# Editing a nanobody against an arginase family protein

The target is an arginase family protein from Pseudomonadota: MERNAGQYCLSDLEPFSWLSQRWGDCFGILWIDTHPDVMTPKEYENAHAHVLGALMGSGDPELTQRVNQPVPASRIFIAGIHSPNDYERDFIAAHNIRIASPEQVQLKQSGIAEWIKREGITHLAVHFDLDALDYHKFRAVMFARSDKDAPSWDGVAKGKLELDDVVNIISEAESVADIVGLGITEHLPWDAINLRDMLAKLPLFRN

The starting binder is a 113-residue nanobody: DVQLQASGGGSVQAGGSLRLSCVASQNVSSFKAVGWYRQVPGSQRERVALIAKDYTVYAGSVEGRFTISRDNAKNSIYLQMNNLKPEDSAVYYCRAESYDDYWGQGTQVTVSS

Predicted structure:
Amino acid sequence: MERNAGQYCLSDLEPFSWLSQRWGDCFGILWIDTHPDVMTPKEYENAHAHVLGALMGSGDPELTQRVNQPVPASRIFIAGIHSPNDYERDFIAAHNIRIASPEQVQLKQSGIAEWIKREGITHLAVHFDLDALDYHKFRAVMFARSDKDAPSWDGVAKGKLELDDVVNIISEAESVADIVGLGITEHLPWDAINLRDMLAKLPLFRN
Amino acid sequence: DVQLQASGGGSVQAGGSLRLSCVASQNVSSFKAVGWYRQVPGSQRERVALIAKDYTVYAGSVEGRFTISRDNAKNSIYLQMNNLKPEDSAVYYCRAESYDDYWGQGTQVTVSS
């Protein structure tokens, strides 16, 4: 996604803030991403890297002032994270945010259903950043992308999940809570057919 | 417009029992979740028990002593409170969740040592 300064490519900030206000202590977020998007302007200037932090009431006041009901760390679950930088690691540890590594998700050992039950979550929003996917496996499924897209994928977004891993963890969450929001970010132009087929398997889009 | 009427509070000695009741003006089978909360003056309301989609959860401080239940035929939500302690003294509120969030008016529980 691309935006100019002061403009929001923050597709989940306002919808998830509204859901948090509506559902209160029964609302949780499943954040499927290689990176947790918890940086502040001091660490990273792009606003899209701040969205989860802002939903938790942390970071840039211009973003956090738009969040009436911050979501506490206990009702956040991050799936697919690996190789976090020092700030991300320290933030997760300081707030005791629950995480599942790519391996735990792949083995269906994420603990997502247990977390939902423990926290009494009845309504779950899902953030799915496509950079959580293994680029090479995702490309093979999509019938070969061209060699480059902007931004460059070299050394960035080294996700490890497959599409079915994402469908499975969301389905596991759906067995114990209602999925009431789904945000998908980092869309690529050539992946529309595979994205459509994947969406057809998800709670909000399947028949 | 849903109305929830809470009752069953009162004063008891430590170790005693109370059963709270919450009667809904509409069919309780339509609620996606029901729960009991409590509030001590000067503190925020805390969740005591919740019945959700296919699970039930309790606050750690009441687990094993309190039991939440729902009776769809009587449009009622119950909280059976056993082995009460002075720290259980609070106003207890029932909550029902559908597309909107509904609260009862509260019922006082006082546990004396």
């Amino acid at each position: 996604m691309e935006r100019n300064a002061g403009q929001y490519c923050l597709s989940d900030l306002e919808p998830f803030s509204w859901l948090s206000q509506r559902w209160g202590d029964c609302f949780g977020i499943l954040w499927i991403d290689t990176h947790p998007d918890v940086m502040t302007p001091k660490e990273y200037e792009n606003a899209h890297a701040h969205v989860l932090g802002a939903l938790m009431g942390s970071g840039d006041p211009e973003l956090t002032q738009r969040v009436n009901q911050p979501v506490p760390a206990s009702r956040i679950f991050i799936a697919g994270i690996h190789s976090p930088n020092d700030y991300e690691r320290d933030f997760i540890a300081a707030h005791n945010i629950r995480i599942a590594s790519p391996e735990q998700v792949q083995l269906k050992q994420s603990g997502i259903a247990e977390w939902i039950k423990r926290e009494g979550i009845t309504h779950l929003a899902v953030h799915f950043d496509l950079d959580a996917l293994d680029y090479h496996k995702f490309r093979a499924v999509m019938f070969a992308r061209s060699d480059k897209d902007a931004p460059s994928w070299d050394g960035v977004a080294k996700g490890k999940l497959e599409l079915d891993d994402v469908v499975n963890i969301i389905s596991e969450a759906e067995s114990v809570a209602d999925i009431v929001g789904l945000g998908i970010t980092e869309h690529l132009p050539w992946d529309a057919i595979n994205l459509r087929d994947m969406l057809a398997k998800l709670p909000l889009f399947r028949n | 417009d849903v109305q929830l009427q809470a009752s069953g509070g009162g004063s008891v000695q430590a170790g005693g029992s109370l059963r709270l009741s919450c009667v809904a003006s509409q069919n309780v089978s339509s609620f996606k979740a029901v729960g009991w909360y409590r509030q001590v003056p000067g503190s925020q309301r805390e969740r005591v028990a919740l019945i959700a989609k296919d699970y039930t959860v309790y606050a750690g401080s009441v687990e094993g002593r309190f039991t939440i239940s729902r009776d769809n035929a009587k449009n009622s939500i119950y909280l059976q409170m056993n082995n009460l302690k002075p720290e259980d003294s609070a106003v207890y509120y029932c909550r029902a969740e559908s597309y909107d969030d509904y609260w009862g008016q509260g019922t006082q529980v006082t546990v004396s040592s």

The site brings together three stretches of the target: Arg22 to Cys26, Ile116 to His123, and Glu174 to Asp178. Each begins in a helix and runs into a loop, with His123 lying on a strand. Numbering is sequential along each chain, not an antibody scheme.

All structures and binding effects here are computed rather than measured, and may be mistaken. Each mutant is compared with the current lead, initially the starting nanobody, and only edits predicted to improve on it are kept.

1. Tyr55 to Arg, in CDR2, is predicted to weaken binding. The tyrosine lies against the target's Lys117 and Gly120 and hydrogen-bonds to the backbone of Ile121. The mutant cannot be placed reliably on the target, so its contacts are unknown, but a positive charge beside Lys117 may be unwelcome.

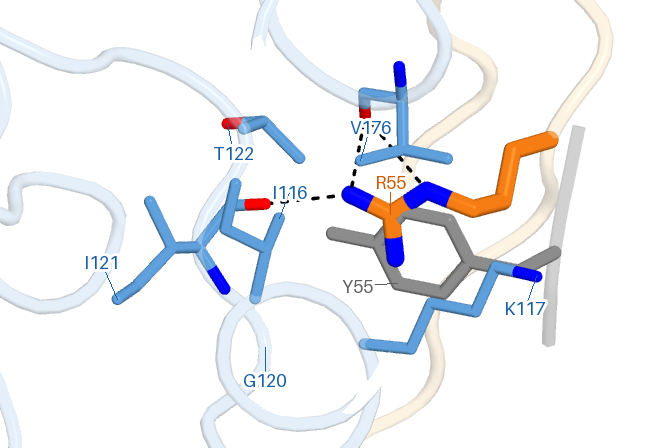
Tyr55 to Arg near target Lys117, Gly120 and Ile121, with the old side chain gray, the new one orange and target residues blue. These views use one predicted model apiece and draw its polar contacts as dashes; only those that persist from model to model count as bonds in the text.

2. With Leu50 to Val, also in CDR2, the nanobody is predicted to bind more weakly. Leucine rests on the target's Gly120, where the absence of a side chain exposes the backbone. Valine may be too short to reach it, though the mutant's placement is too uncertain to tell.

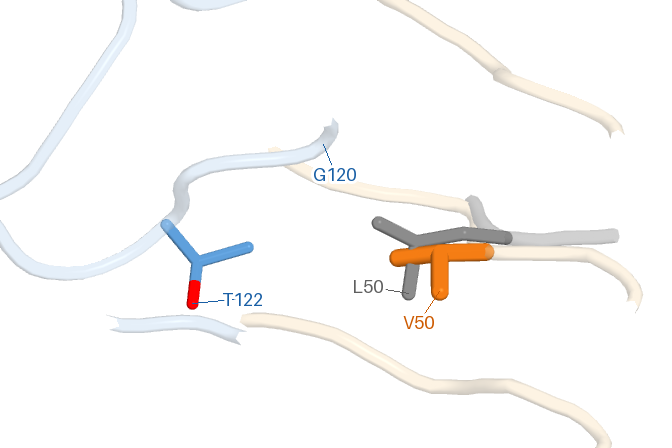
Leu50 to Val beside target Gly120 and Thr122.

3. Tyr55 to Phe is predicted to be neutral. The ring still covers the target's Lys117 and Gly120, while the hydrogen bond to Ile121 disappears with the hydroxyl. That bond seems to add little.

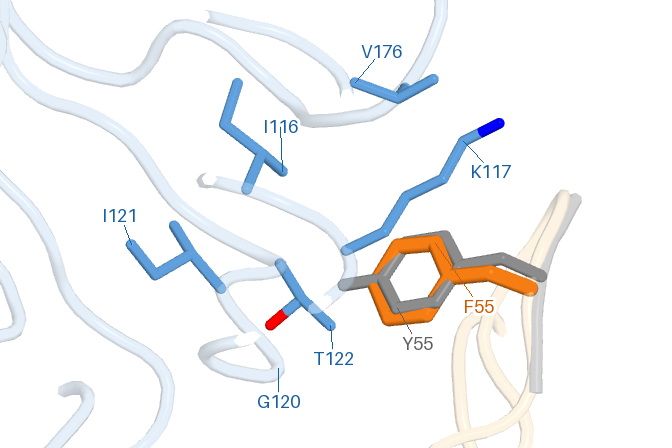
Tyr55 to Phe near target Lys117, Gly120 and Ile121.

4. Tyr99 to Thr, in CDR3, is predicted to be tolerated. This residue hydrogen-bonds to the target's Arg22 through its own backbone, which threonine does just as well. The binder's Glu97 stops nestling against target His123, at no evident cost.

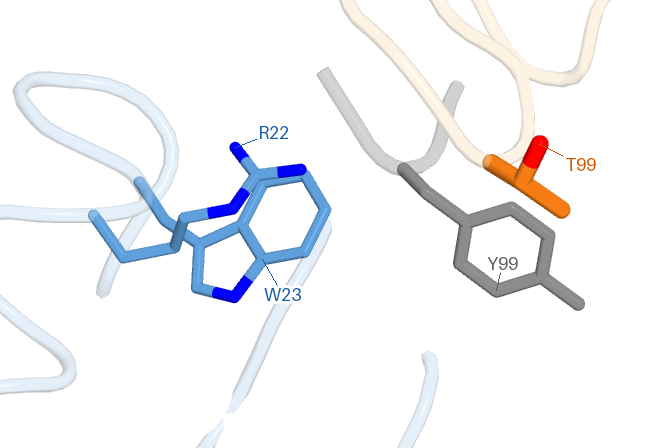
Tyr99 to Thr beside target Arg22 and Trp23.

5. Asp101 to Asn, in CDR3, is predicted to strengthen binding. Aspartate makes no lasting contact, whereas asparagine hydrogen-bonds to the backbone of the target's Arg22 and leans on Trp23. An amide can donate a hydrogen bond and is easier to bury than a carboxylate, which may explain the gain. This mutant becomes the current lead.

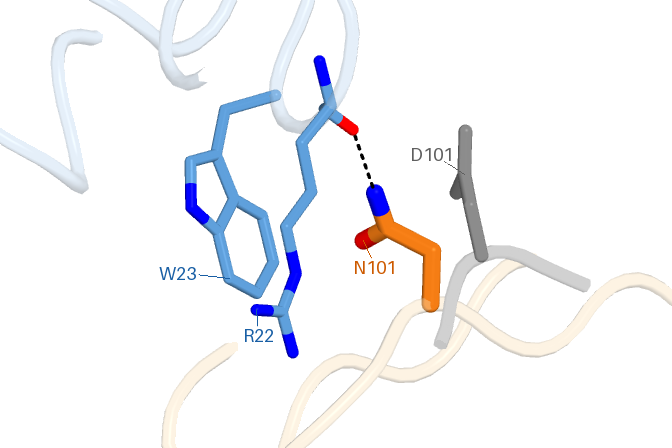
Asp101 to Asn beside target Arg22 and Trp23.

6. Asp54 to Gly, in CDR2, is expected to help. Aspartate only grazes the target's Lys117, Ser175 and Val176, and glycine just brushes Lys117. Elsewhere, the binder's Leu50 and Glu97 settle against target Thr122, so the benefit may be indirect, with a more flexible loop letting the nanobody seat better. The edit is kept.

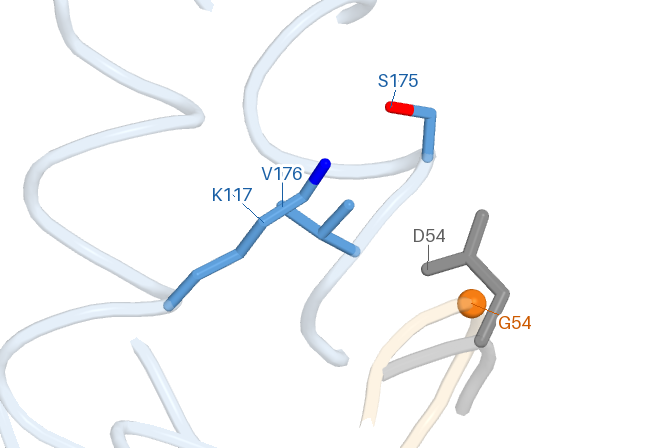
Asp54 to Gly near target Lys117, Ser175 and Val176.

7. Ser98 to Gly, in CDR3, leaves predicted binding essentially unchanged. Serine skims the target's Trp23 and His123, and glycine skims only Trp23. The binder's Glu97 also slips off Trp23, but none of this seems to matter much.

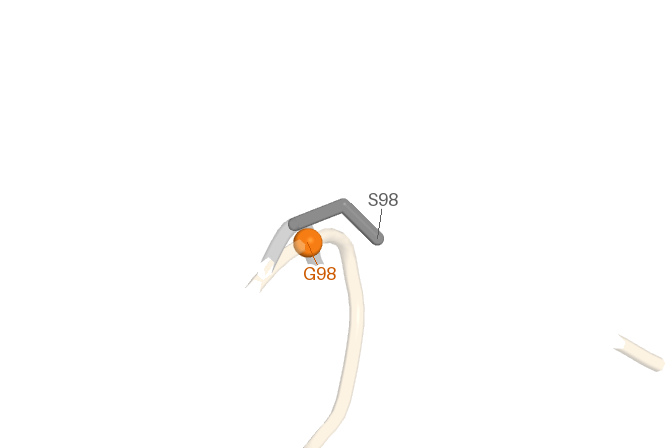
Ser98 to Gly, with no target residue close enough to be drawn.

8. Glu97 to Leu, in CDR3, is predicted to make the nanobody bind more tightly. Glutamate touches the target's Trp23 and Thr122 and hydrogen-bonds to Thr122 and His123. Leucine gives up those bonds and fits against Trp23, Cys26 and His123, a patch that apparently prefers a hydrophobic partner. The binder's Arg47 and Arg95 gain hydrogen bonds to the target backbone at Asp25 and Trp23, respectively. Its Tyr55 reaches target Ile116, while its Leu50 leaves Thr122. Leu97 joins the current lead.

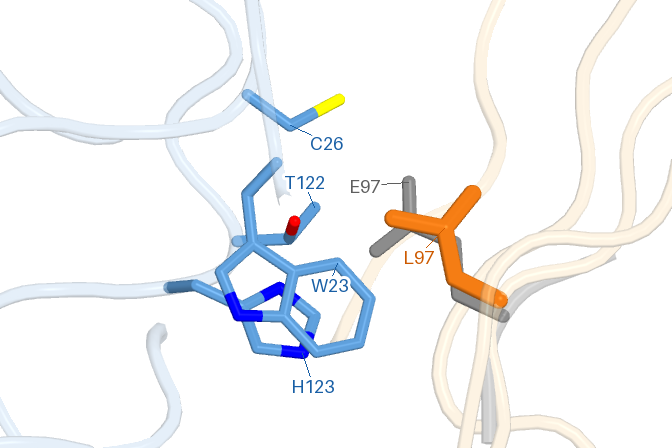
Glu97 to Leu among target Trp23, Cys26, Thr122 and His123.

9. For Ala33 to Gly, in CDR1, the predicted effect is neutral. Removing the methyl group ends this residue's contact with the target's Thr122, but the binder's Leu97 now touches that threonine, perhaps making up the difference.

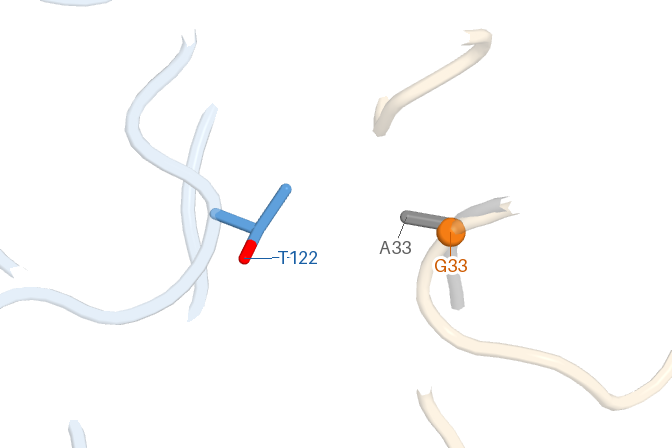
Ala33 to Gly beside target Thr122.

10. Tyr55 to Phe, now on the updated lead, is predicted to be tolerated. Both rings spread across the target's Ile116, Lys117, Gly120 and Val176. The hydrogen bond to Ile121 again appears dispensable, and tyrosine stays.

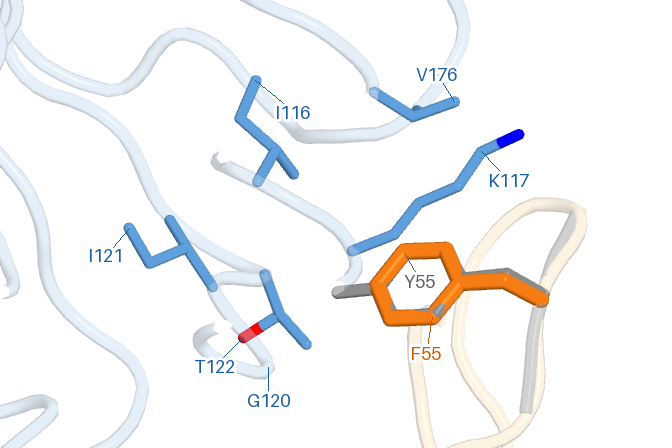
Tyr55 to Phe near target Ile116, Lys117, Gly120, Ile121 and Val176.

11. Tyr55 to Lys is predicted to be highly damaging. The ring's broad contact with the target is given up, and no dependable binding arrangement emerges. Like arginine, lysine probably makes a poor substitute because it brings a flexible, positive chain to a partly hydrophobic surface beside target Lys117.

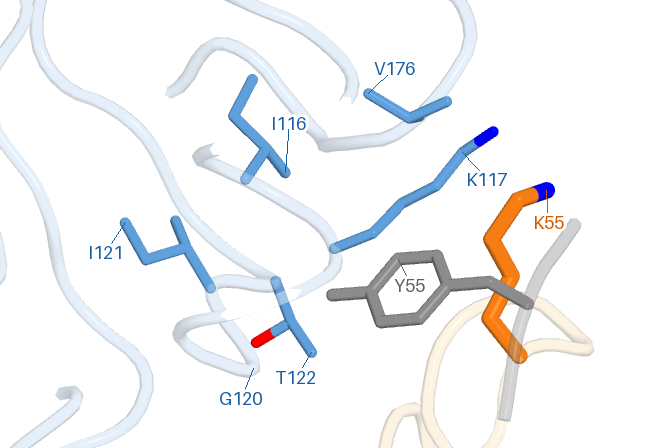
Tyr55 to Lys near target Ile116, Lys117, Gly120 and Val176.

12. Leu97 to Gly is expected to hurt badly. The contacts with the target's Trp23, Cys26 and His123 vanish, and the binder's Tyr55 loses Ile116, although its Leu50 regains Thr122. Glycine removes charge just as leucine did, so leucine's advantage likely depends on filling this space.

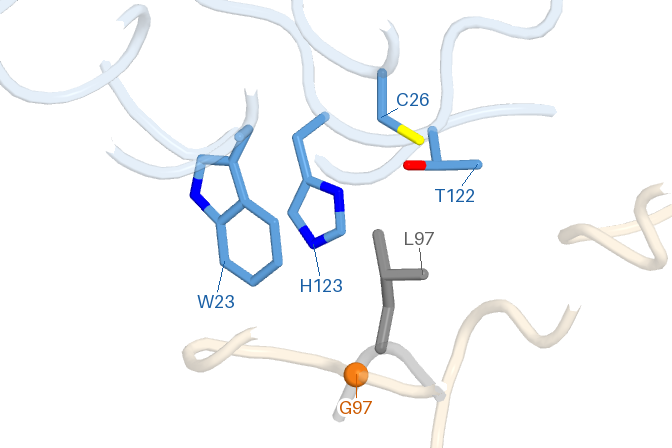
Leu97 to Gly among target Trp23, Cys26, Thr122 and His123.

13. Ala52 to Val, in CDR2, is predicted to weaken binding sharply. Alanine only just reaches the target's Thr122, and valine presses against it. In exchange, the binder's Ala33, Leu50 and Lys53 lose their contacts with target Thr122, Gly120 and Ser175, respectively. The extra bulk seems to prop the surfaces apart.

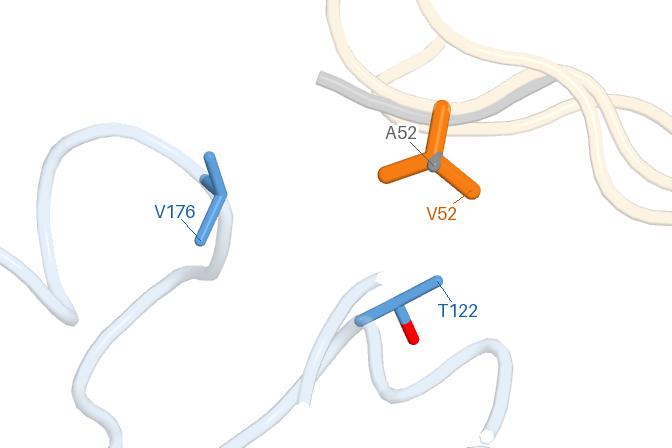
Ala52 to Val beside target Thr122 and Val176.

14. Ala52 to Pro is predicted to be deleterious. Proline also makes fuller contact with the target's Thr122, while the binder's Ala33 loses that residue and its Tyr55 comes away from target Ile116 and Gly120. As with valine, there appears to be too little room.

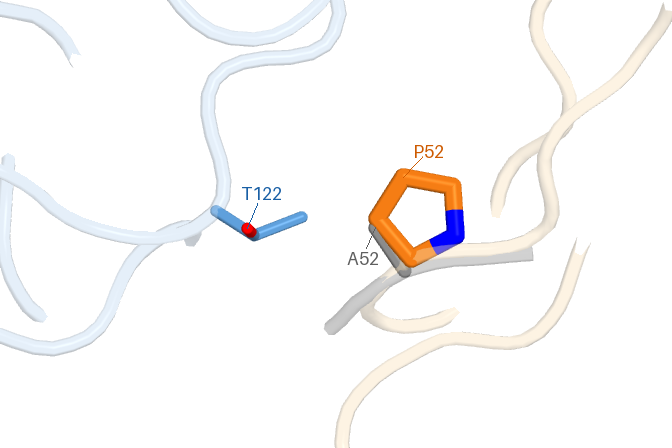
Ala52 to Pro beside target Thr122.

15. With Tyr55 to Ile, the nanobody is predicted to bind far more weakly. No trustworthy model of the complex shows what replaces the ring's contacts. Isoleucine is uncharged and hydrophobic, so charge alone cannot account for the losses at this position. A flat aromatic shape is the likelier requirement.

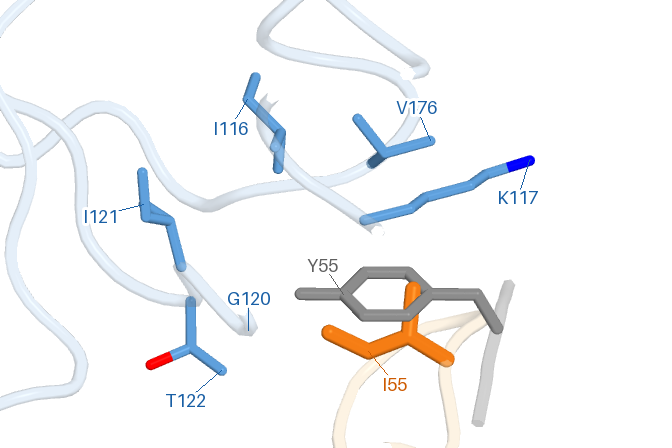
Tyr55 to Ile near target Ile116, Lys117, Gly120 and Val176.

16. Lys53 to Trp, in CDR2, is predicted to be strongly deleterious. Lysine runs along the target's Ser175 and Val176 and hydrogen-bonds to the backbone of Glu174. Tryptophan loses that bond and lies against Thr122, Val176, Ala177 and Asp178. The binder's Leu50 picks up target Cys26, but its Arg47 loses the backbone bond to Asp25 and its packing against Gly120, and its Tyr55 leaves Ile116. The large ring probably shifts the whole interface.

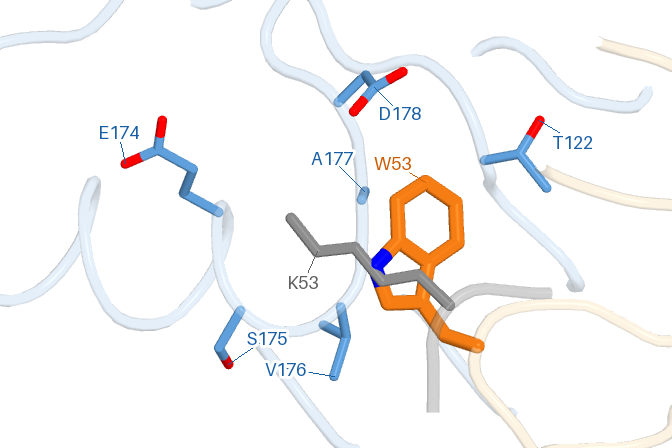
Lys53 to Trp near target Thr122, Glu174, Val176, Ala177 and Asp178.

17. Lys53 to Glu is expected to hurt a great deal. Lysine's contacts give way to a negative charge near the target's Asp178, which likely repels it. The binder's Arg47 also loses its bond to the backbone of target Asp25, and its Tyr55 lifts off Ile116 and Val176.

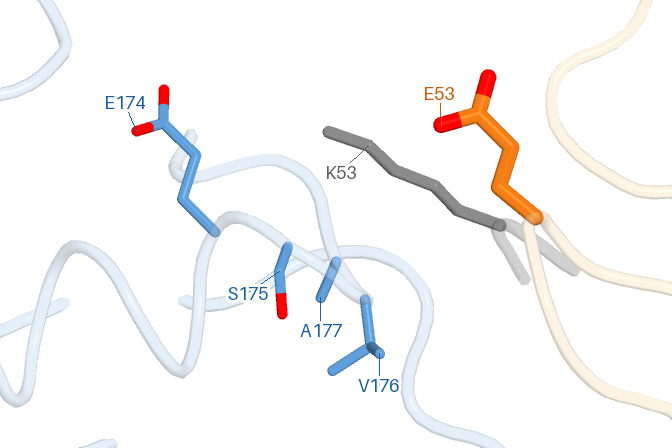
Lys53 to Glu near target Glu174, Ser175, Val176 and Ala177.

The best design carries Asp54 to Gly, Glu97 to Leu and Asp101 to Asn. It is predicted to bind far more tightly than the starting nanobody, with a confidently modelled interface.

Its sequence is: DVQLQASGGGSVQAGGSLRLSCVASQNVSSFKAVGWYRQVPGSQRERVALIAKGYTVYAGSVEGRFTISRDNAKNSIYLQMNNLKPEDSAVYYCRALSYDNYWGQGTQVTVSS

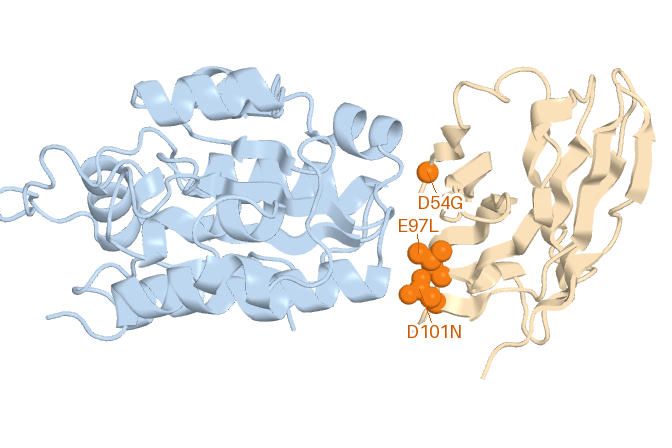
The final complex, with the target pale blue, the binder pale orange and the side chains that differ from the start as orange spheres.

On this target, the predictions favor a binder with a hydrophobic side chain at 97, where leucine fits against target Trp23, Cys26 and His123, and an aromatic ring at 55 to cover target Ile116, Lys117, Gly120 and Val176. Tyrosine and phenylalanine serve about equally there. They also favor the binder's Leu50 over target Gly120, its slender, positive Lys53 beside the end of the target's Glu174 helix, and its neutral Asn101 against target Arg22 and Trp23. Small residues suit binder positions 52 and 54, while 33, 98 and 99 accept the substitutions tried.

Polar contacts complete the modelled interface, though no edit tests them directly. The target's Asp25 forms salt bridges with the binder's Arg95 and framework Arg47, and a hydrogen bond with framework Tyr37. The binder's Lys32 pairs with target Asp178, and its Asp100 with target Arg22.

The predictions argue against shortening the binder's Leu50, emptying position 97, enlarging Ala52, removing the ring at 55, or putting a bulky or acidic residue at 53. A new local contact is a poor trade when it unseats the contacts around it.